# A nanobody against a DUF4258 domain-containing protein

Target sequence, from unclassified Candidatus Saccharibacteria: MKIVFSDHAAAQLKNRPRIKREMVLAAINAPDAATASYRNRTLYRKQFDGETLEVVTTTEDDKIIVVTEYFLEQT

Starting nanobody sequence: EVQLLESGGGLVQAGDSLRLSCAASGRISNVIVMGWFRQAPGKEREFVAAILVRVGTTYYADSVKGRFTISRDNAKNTVYLQMNSLKPEDTAIYYCAASEVFSRRGRPRESLYKYWGQGTQVTVSS

This is the structural model for those sequences.
Amino acid sequence: MKIVFSDHAAAQLKNRPRIKREMVLAAINAPDAATASYRNRTLYRKQFDGETLEVVTTTEDDKIIVVTEYFLEQT
Amino acid sequence: EVQLLESGGGLVQAGDSLRLSCAASGRISNVIVMGWFRQAPGKEREFVAAILVRVGTTYYADSVKGRFTISRDNAKNTVYLQMNSLKPEDTAIYYCAASEVFSRRGRPRESLYKYWGQGTQVTVSS
Repeated sequence: MKIVFSDHAAAQLKNRPRIKREMVLAAINAPDAATASYRNRTLYRKQFDGETLEVVTTTEDDKIIVVTEYFLEQT
Repeated sequence: EVQLLESGGGLVQAGDSLRLSCAASGRISNVIVMGWFRQAPGKEREFVAAILVRVGTTYYADSVKGRFTISRDNAKNTVYLQMNSLKPEDTAIYYCAASEVFSRRGRPRESLYKYWGQGTQVTVSS
């Protein structure tokens, strides 16, 4: 399964230097948690140094498309 | 609704191999994890293996690592459990399970899995 970044997700990596491409790939390939969502989306979560990265994806044919990525606010 | 149908169980001798299949049907687009559990007579059902069906990442119970391999054919919506070097202690009813939710720490718990098959018997004689 190929993992592809949308234009939006790629731009967000430039604007969010704490989020590295390899962290997004790790969250998808080896998540701490994942759940299916509506509109064919999957939410992947993985912790990095006590912070949780959430990666929003969708699936098209044989590809996983990264829609967006961000760290969750701690509460 | 998701339906799971296991097949491939049987009677074999120690050292033999078997391959189990689990065909998924229904609303399978939201299924993100599939796995296998087993229940020996008089014991609680235990985790065997799981696969993240979209990315192919696999997880195994320590007792089966190196002997069992879980895999998926995405085109057929079917998950396989290749069981090599079978031992009498592998004798059990094997159940396919699936979920729309995955948790790494929760993956060995039955409560993570929403959908279950009917089970297929595997018997390994010495």

The site centres on the target's Asp32–Tyr38 strand and adjoining Ile28–Pro31. Nanobody Glu100, Phe102 and Arg104 in CDR3 form backbone hydrogen bonds with target Ala36, Ala34 and Asp32, respectively, with CDR1 and CDR2 alongside. Numbering is sequential along each chain, not by an antibody scheme.

All structures and binding outcomes are predictions, with no affinity measurements behind them. Each round mutates the reference, the best nanobody so far.

## The strand and its flanks

Round 1 combines p.Asn30Val, p.Arg54Asp, p.Thr57Gly and p.Ser103Asn. Asn30 packs against target Ala36, Thr57 hydrogen-bonds to the target's Asn29 backbone, and the others make only glancing contact. Predicted affinity falls sharply. Asp54 meets target Met1, but Val30 only grazes Ala36 and Gly57 loses the hydrogen bond, both plausible costs.

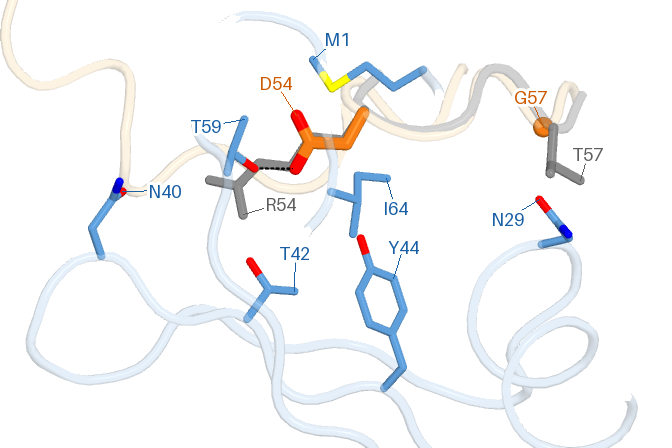
Mutations p.Arg54Asp and p.Thr57Gly near target Met1 and Asn29, with old side chains gray, new ones orange and target residues blue. Only one of the repeated predictions is pictured each time, with dashes for its possible hydrogen bonds; a bond that most other predictions lack is treated as absent in the text.

Round 2 brings p.Asn30Arg, p.Arg54Leu, p.Val101Thr and p.Glu110Pro. Of these positions, only Asn30 rests firmly on the target, at Ala36. Predicted binding is stronger, and all four carry into the new reference. Arg30 adds a hydrogen bond to the target's Ser37 backbone, and Thr101 packs against target Thr35. Either could help, though neither is isolated; Leu54 remains peripheral and Pro110 out of contact.

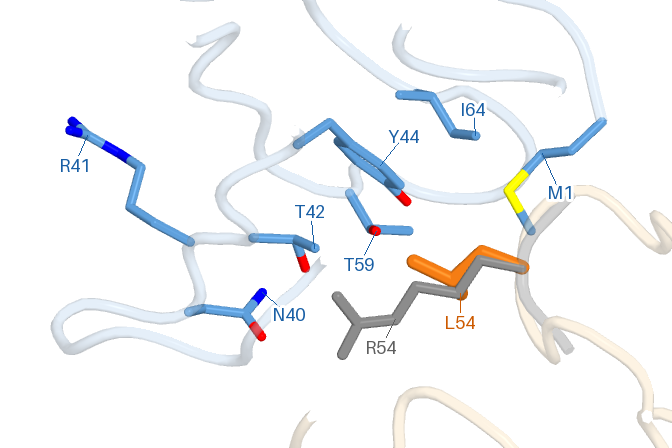
Mutation p.Arg54Leu near target Met1, Tyr44 and Ile64.

Round 3 pairs p.Phe102Gln with p.Arg104Leu. Phe102 covers target Pro31 and Ala33, while Arg104 lies against target Asp32. Computed binding drops steeply. Both backbone hydrogen bonds survive and Thr101 gains others, but Gln102 loses the ring's packing, suggesting that this nonpolar surface needs covering.

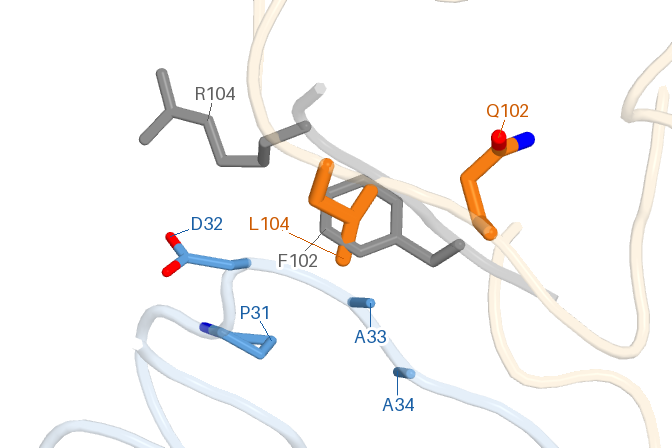
Mutations p.Phe102Gln and p.Arg104Leu beside target Pro31–Ala34.

Round 4 introduces p.Arg30Gln, p.Leu52Tyr, p.Phe102Leu and p.Arg105Leu. Arg30 engages target Ala36 and Ser37, Leu52 and Phe102 share target Pro31, and Arg105 has no steady partner. Predicted affinity is far lower. No reliable arrangement of the complex emerges, so contacts cannot explain the loss.

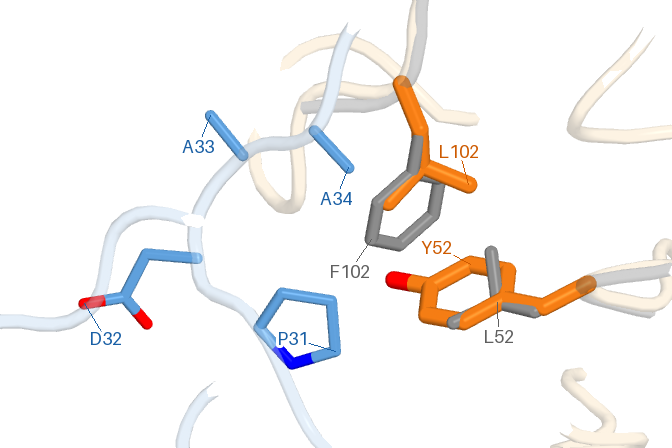
Mutations p.Phe102Leu and p.Leu52Tyr with target Pro31–Ala34.

Round 5 tests p.Arg30Phe, p.Val55Ala, p.Tyr59Leu and p.Thr101Ile. Besides Arg30's strand contacts, Val55 touches target Ile28 and Thr101 target Thr35; Tyr59 brushes target Pro31. The set is predicted to destabilize the complex greatly. Ala55 still reaches Ile28, but Phe30 cannot hydrogen-bond to Ser37 and Ile101 loosens from Thr35, so several losses may accumulate.

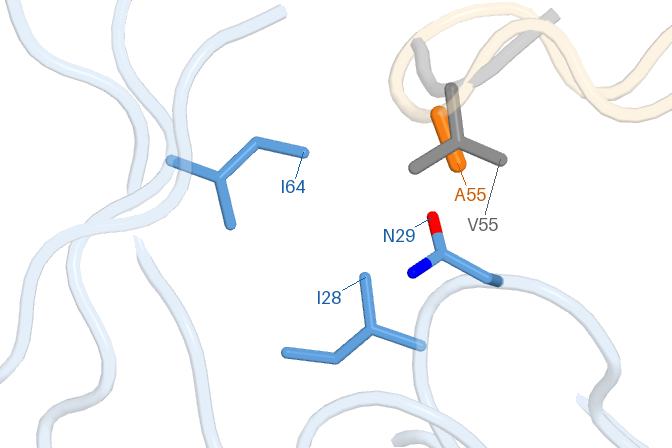
Mutation p.Val55Ala near target Ile28, Asn29 and Ile64.

## The Met1–Ile64 patch and neighbouring strand

Round 6 makes p.Leu54Ile and p.Ser103Ala, where the old residues skim the target's Met1–Ile64 patch and Asp32–Ala33, respectively. Predicted affinity is essentially unchanged, and the reference stays. Ile54 packs against target Ile64 while nanobody Ile32 loses target Thr42, perhaps an even trade.

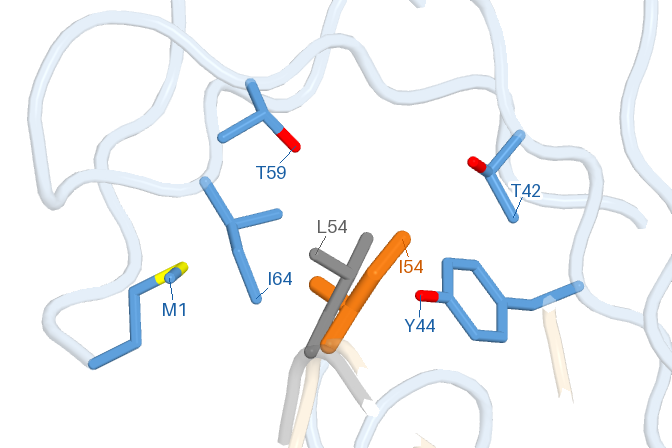
Mutation p.Leu54Ile near target Met1, Thr42 and Ile64.

Round 7 combines p.Arg30Ile, p.Ile32Leu, p.Thr57Tyr and p.Arg104Leu. Arg30 and Thr57 hydrogen-bond to the target backbone, Ile32 spans target Ala34–Ala36 and Thr42, and Arg104 meets target Asp32. Predicted binding is much weaker. Leu104 retains its contacts and Tyr57 finds target Ala30, but the hydrogen bonds from positions 30 and 57 vanish, along with CDR1's packing on Ala36. Those losses probably contribute.

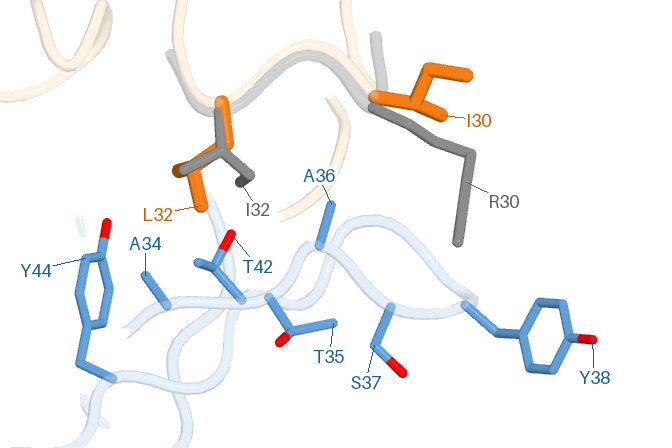
Mutations p.Ile32Leu and p.Arg30Ile along target Ala34–Tyr38.

Round 8 joins p.Leu54Gln, at the loosely touched patch, to p.Arg104Ile, opposite target Asp32. Computed binding holds level, leaving the reference in place. Gln54 hydrogen-bonds to target Thr42 and Tyr44, and Ile104 keeps its packing and backbone bond. Either the charge at 104 is dispensable here or the new bonds compensate.

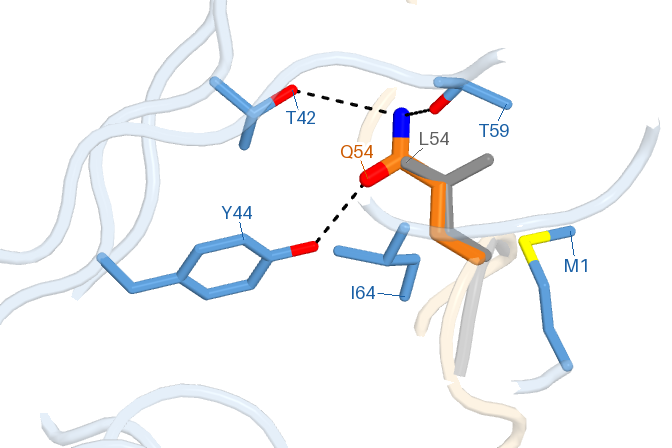
Mutation p.Leu54Gln beside target Thr42 and Tyr44.

Round 9 applies p.Ile32Val and p.Arg107Tyr. Ile32 contacts target Ala34–Ala36 and Thr42; Arg107 has no lasting contact. Predicted affinity rises, and this becomes the reference. Val32 retains only Thr35 and Ala36, while Phe102 gains Ala34. The smaller side chain may let the ring settle closer, although Tyr107, still away from the target, could contribute indirectly.

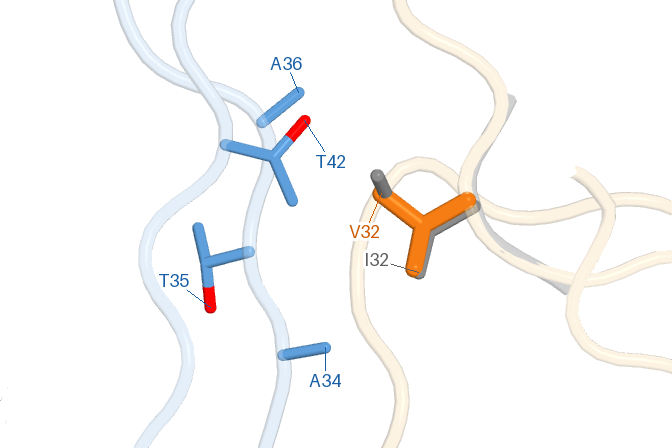
Mutation p.Ile32Val near target Ala34–Ala36 and Thr42.

## Around Pro31 and Asp32

Round 10 pairs p.Leu52Thr with p.Arg104Lys. Leu52 rests on target Pro31, and in this reference Arg104 forms a salt bridge with target Asp32. Computed binding goes down drastically. Thr52 loses Pro31, and Lys104 lacks the bridge despite its charge. Since round 8 tolerates an uncharged residue at 104, the lost packing seems the likelier cause.

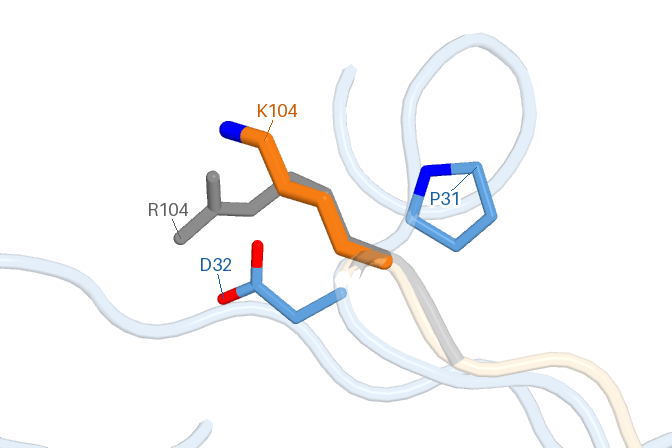
Mutation p.Arg104Lys beside target Pro31 and Asp32.

Round 11 introduces p.Ile28Thr, p.Ser29Asn, p.Val33Ile and p.Thr101Val. Ser29 grazes target Asn40, Thr101 now only grazes target Ala34 and Thr35, and the others have no steady contact. Predicted binding is about the same, so none is kept. Contacts scarcely change, consistent with peripheral positions.

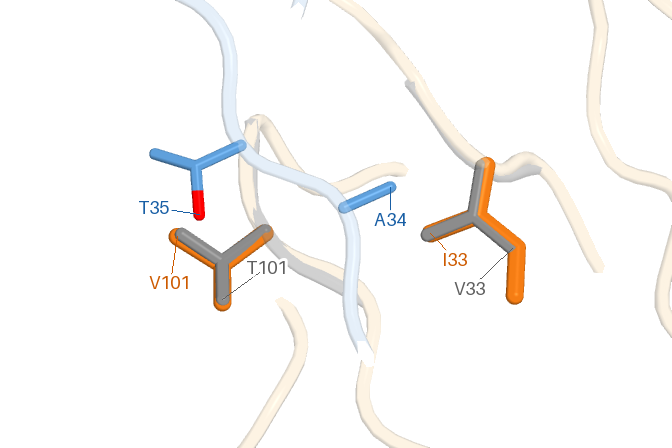
Mutations p.Thr101Val and p.Val33Ile with target Ala34 and Thr35.

Round 12 tests p.Leu52Trp, p.Thr57Ser, p.Tyr59Arg and p.Phe102Asn. Leu52 and Phe102 cover target Pro31, Tyr59 brushes it, and Thr57 bonds to target Asn29. The combination is predicted to destabilize the complex severely. The binding geometry becomes uncertain, as in round 4, which also alters both residues covering Pro31; a common cause is possible but unproven.

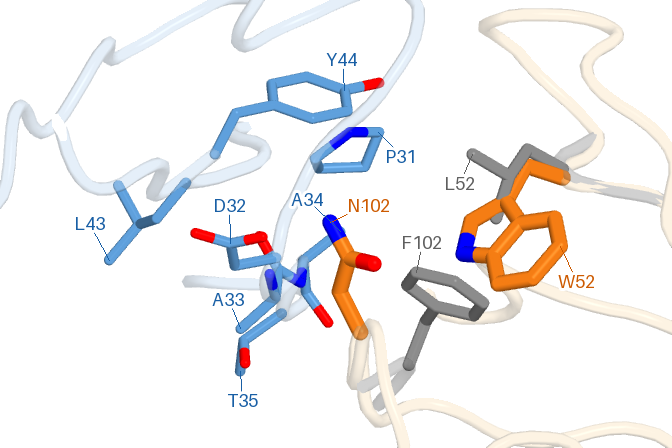
Mutations p.Phe102Asn and p.Leu52Trp near target Pro31–Thr35, with the variant overlaid on the earlier design's pose.

Round 13 makes p.Ser29Asp and p.Leu54Trp. Ser29 skims target Asn40, while Leu54 now packs against target Met1 and Ile64. Predicted affinity holds steady, as does the reference. Trp54 additionally reaches target Thr59, suggesting room for bulk but little reward.

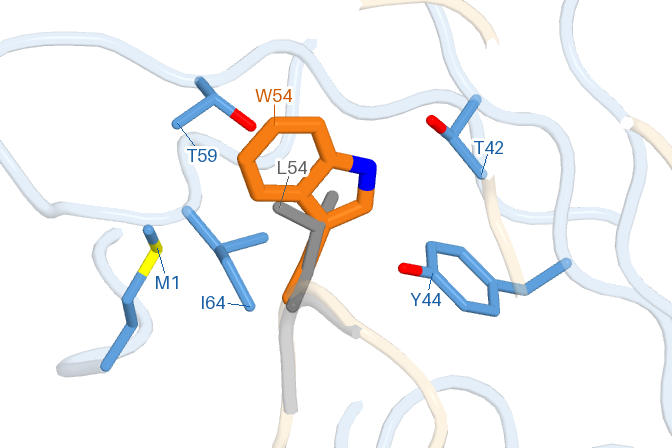
Mutation p.Leu54Trp near target Met1, Thr59 and Ile64.

Round 14 brings p.Val33Ile, p.Leu52Asn, p.Thr101Val and p.Gly106Glu. Only Leu52 has a firm contact, with target Pro31. Predicted affinity falls a long way. Asn52 loses that contact. Because Ile33 and Val101 are tolerated in round 11, suspicion falls on Asn52, although the non-contacting Glu106 cannot be excluded.

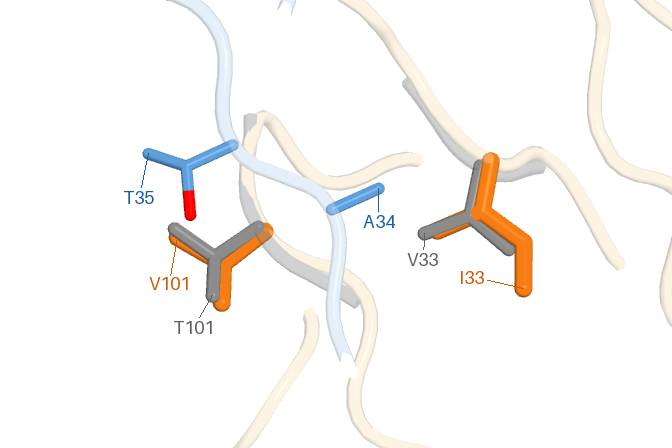
Mutations p.Thr101Val and p.Val33Ile near target Ala34 and Thr35.

## Where CDR2 and CDR3 meet the target

Round 15 couples p.Leu54Phe, on target Met1 and Ile64, with p.Arg104Pro, opposite target Asp32. Predicted binding is weaker. Phe54 adds target Thr59, but Pro104 loses both the salt bridge and the backbone hydrogen bond, and Phe102 leaves target Ala33. Proline, which lacks a backbone NH, probably disturbs the strand pairing.

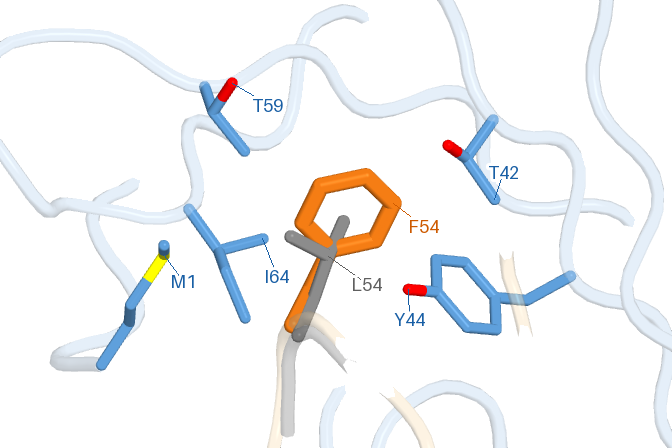
Mutation p.Leu54Phe near target Met1, Thr59 and Ile64.

Round 16 combines p.Ser29Gly, p.Arg30Pro, p.Leu54Phe and p.Phe102Val. Ser29 is marginal, Arg30 holds target Ala36 and Ser37, Leu54 occupies the patch, and Phe102 covers target Pro31, Ala33 and Ala34. Computed binding goes down. Pro30 loses the Ser37 bond and Val102 keeps only Ala34, apparently outweighing Phe54's wider contact.

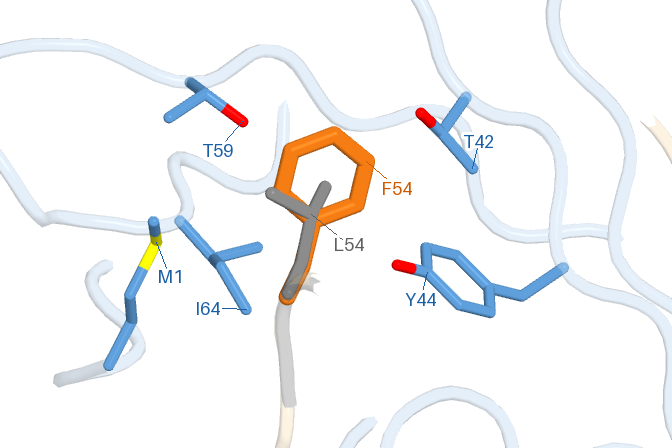
Mutation p.Leu54Phe with target Met1, Tyr44 and Ile64.

Round 17 applies p.Leu54Ile, p.Val55Asn, p.Tyr59Asn and p.Phe102Val. Leu54 sits on the patch, Val55 on target Ile28 and Asn29, and Phe102 on target Pro31, which Tyr59 brushes. Predicted affinity is much lower. Asn55 bonds to the Asn29 backbone, but Thr57 no longer does, and packing on Ile28 and by residue 102 on Pro31 disappears. New polar contacts seemingly cannot replace it.

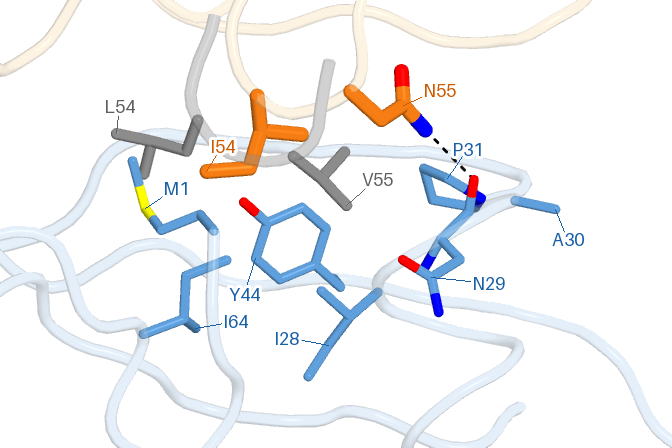
Mutations p.Leu54Ile and p.Val55Asn near target Ile28, Asn29 and Ile64.

Round 18 introduces p.Val55Leu, p.Thr57Ser, p.Thr101Glu and p.Phe102Met. Val55 and Thr57 engage target Ile28–Asn29, while Thr101 skims the strand that Phe102 packs against. Predicted binding is far weaker. Leu55 adds target Ile64 and Ser57 preserves the hydrogen bond, but Met102 retains only its backbone bond. The missing ring may matter, as may Glu101's charge.

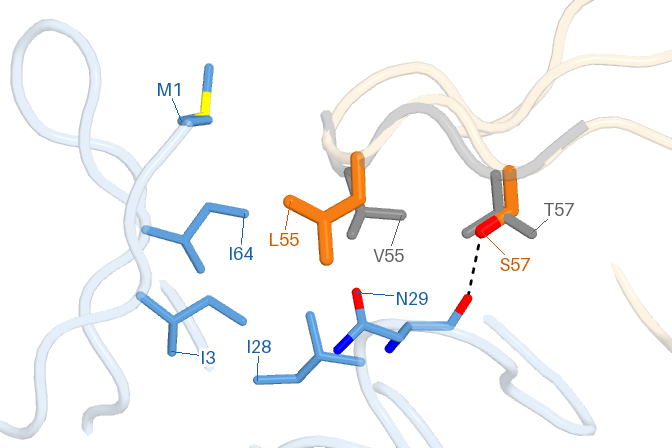
Mutations p.Val55Leu and p.Thr57Ser near target Ile28, Asn29 and Ile64.

Round 19 pairs p.Leu54Pro, on target Met1 and Ile64, with p.Phe102Ser, over target Pro31, Ala33 and Ala34. Predicted affinity falls. Pro54 exchanges Met1 for target Thr59, and Ser102 keeps its backbone bond but none of the packing, again a likely cost.

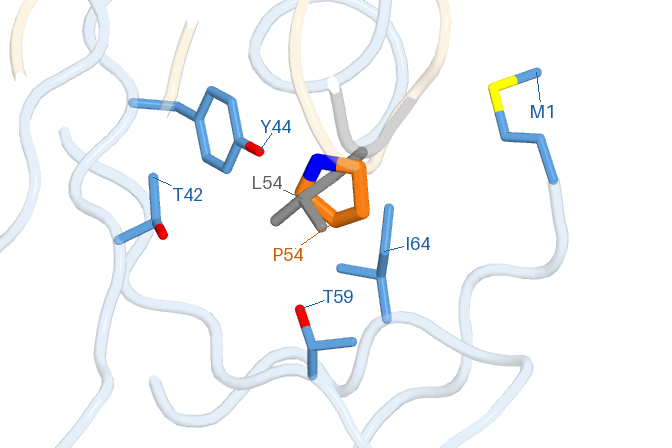
Mutation p.Leu54Pro near target Thr59 and Ile64.

## What the site favors

The best design is the round 9 reference, with higher predicted affinity than the start and a confidently modelled interface. It carries p.Asn30Arg, p.Ile32Val, p.Arg54Leu, p.Val101Thr, p.Arg107Tyr and p.Glu110Pro.

Final sequence: EVQLLESGGGLVQAGDSLRLSCAASGRISRVVVMGWFRQAPGKEREFVAAILVLVGTTYYADSVKGRFTISRDNAKNTVYLQMNSLKPEDTAIYYCAASETFSRRGYPRPSLYKYWGQGTQVTVSS

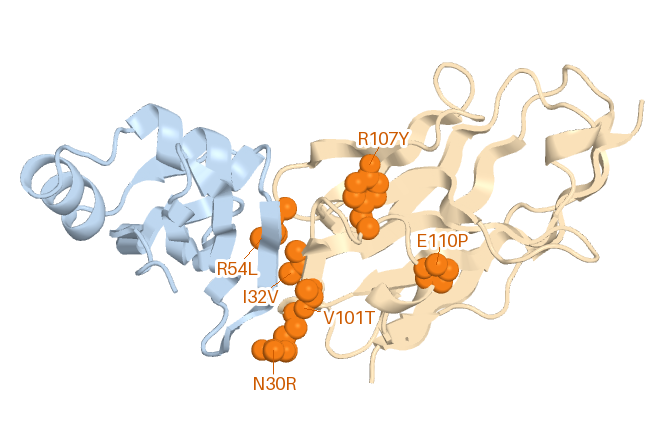
The whole final complex, target pale blue and nanobody pale orange, with side chains that differ from the start as orange spheres.

The predictions favor backbone pairing between nanobody positions 100, 102 and 104 and the target strand, with Phe102 and Leu52 covering target Pro31. Every replacement of either residue accompanies weaker predicted binding, though none is tested alone. They also favor Arg30 reaching target Ser37, compact Val32 against target Thr35 and Ala36, nonpolar Val55 on target Ile28, and Thr57 bonding to target Asn29. Nanobody position 54 accommodates leucine, isoleucine, glutamine or tryptophan, and Arg104's salt bridge may be less important than its backbone bond.

On these predictions, the changes to avoid are proline at 104, polar or aromatic replacements for Leu52, and loss of the ring at 102.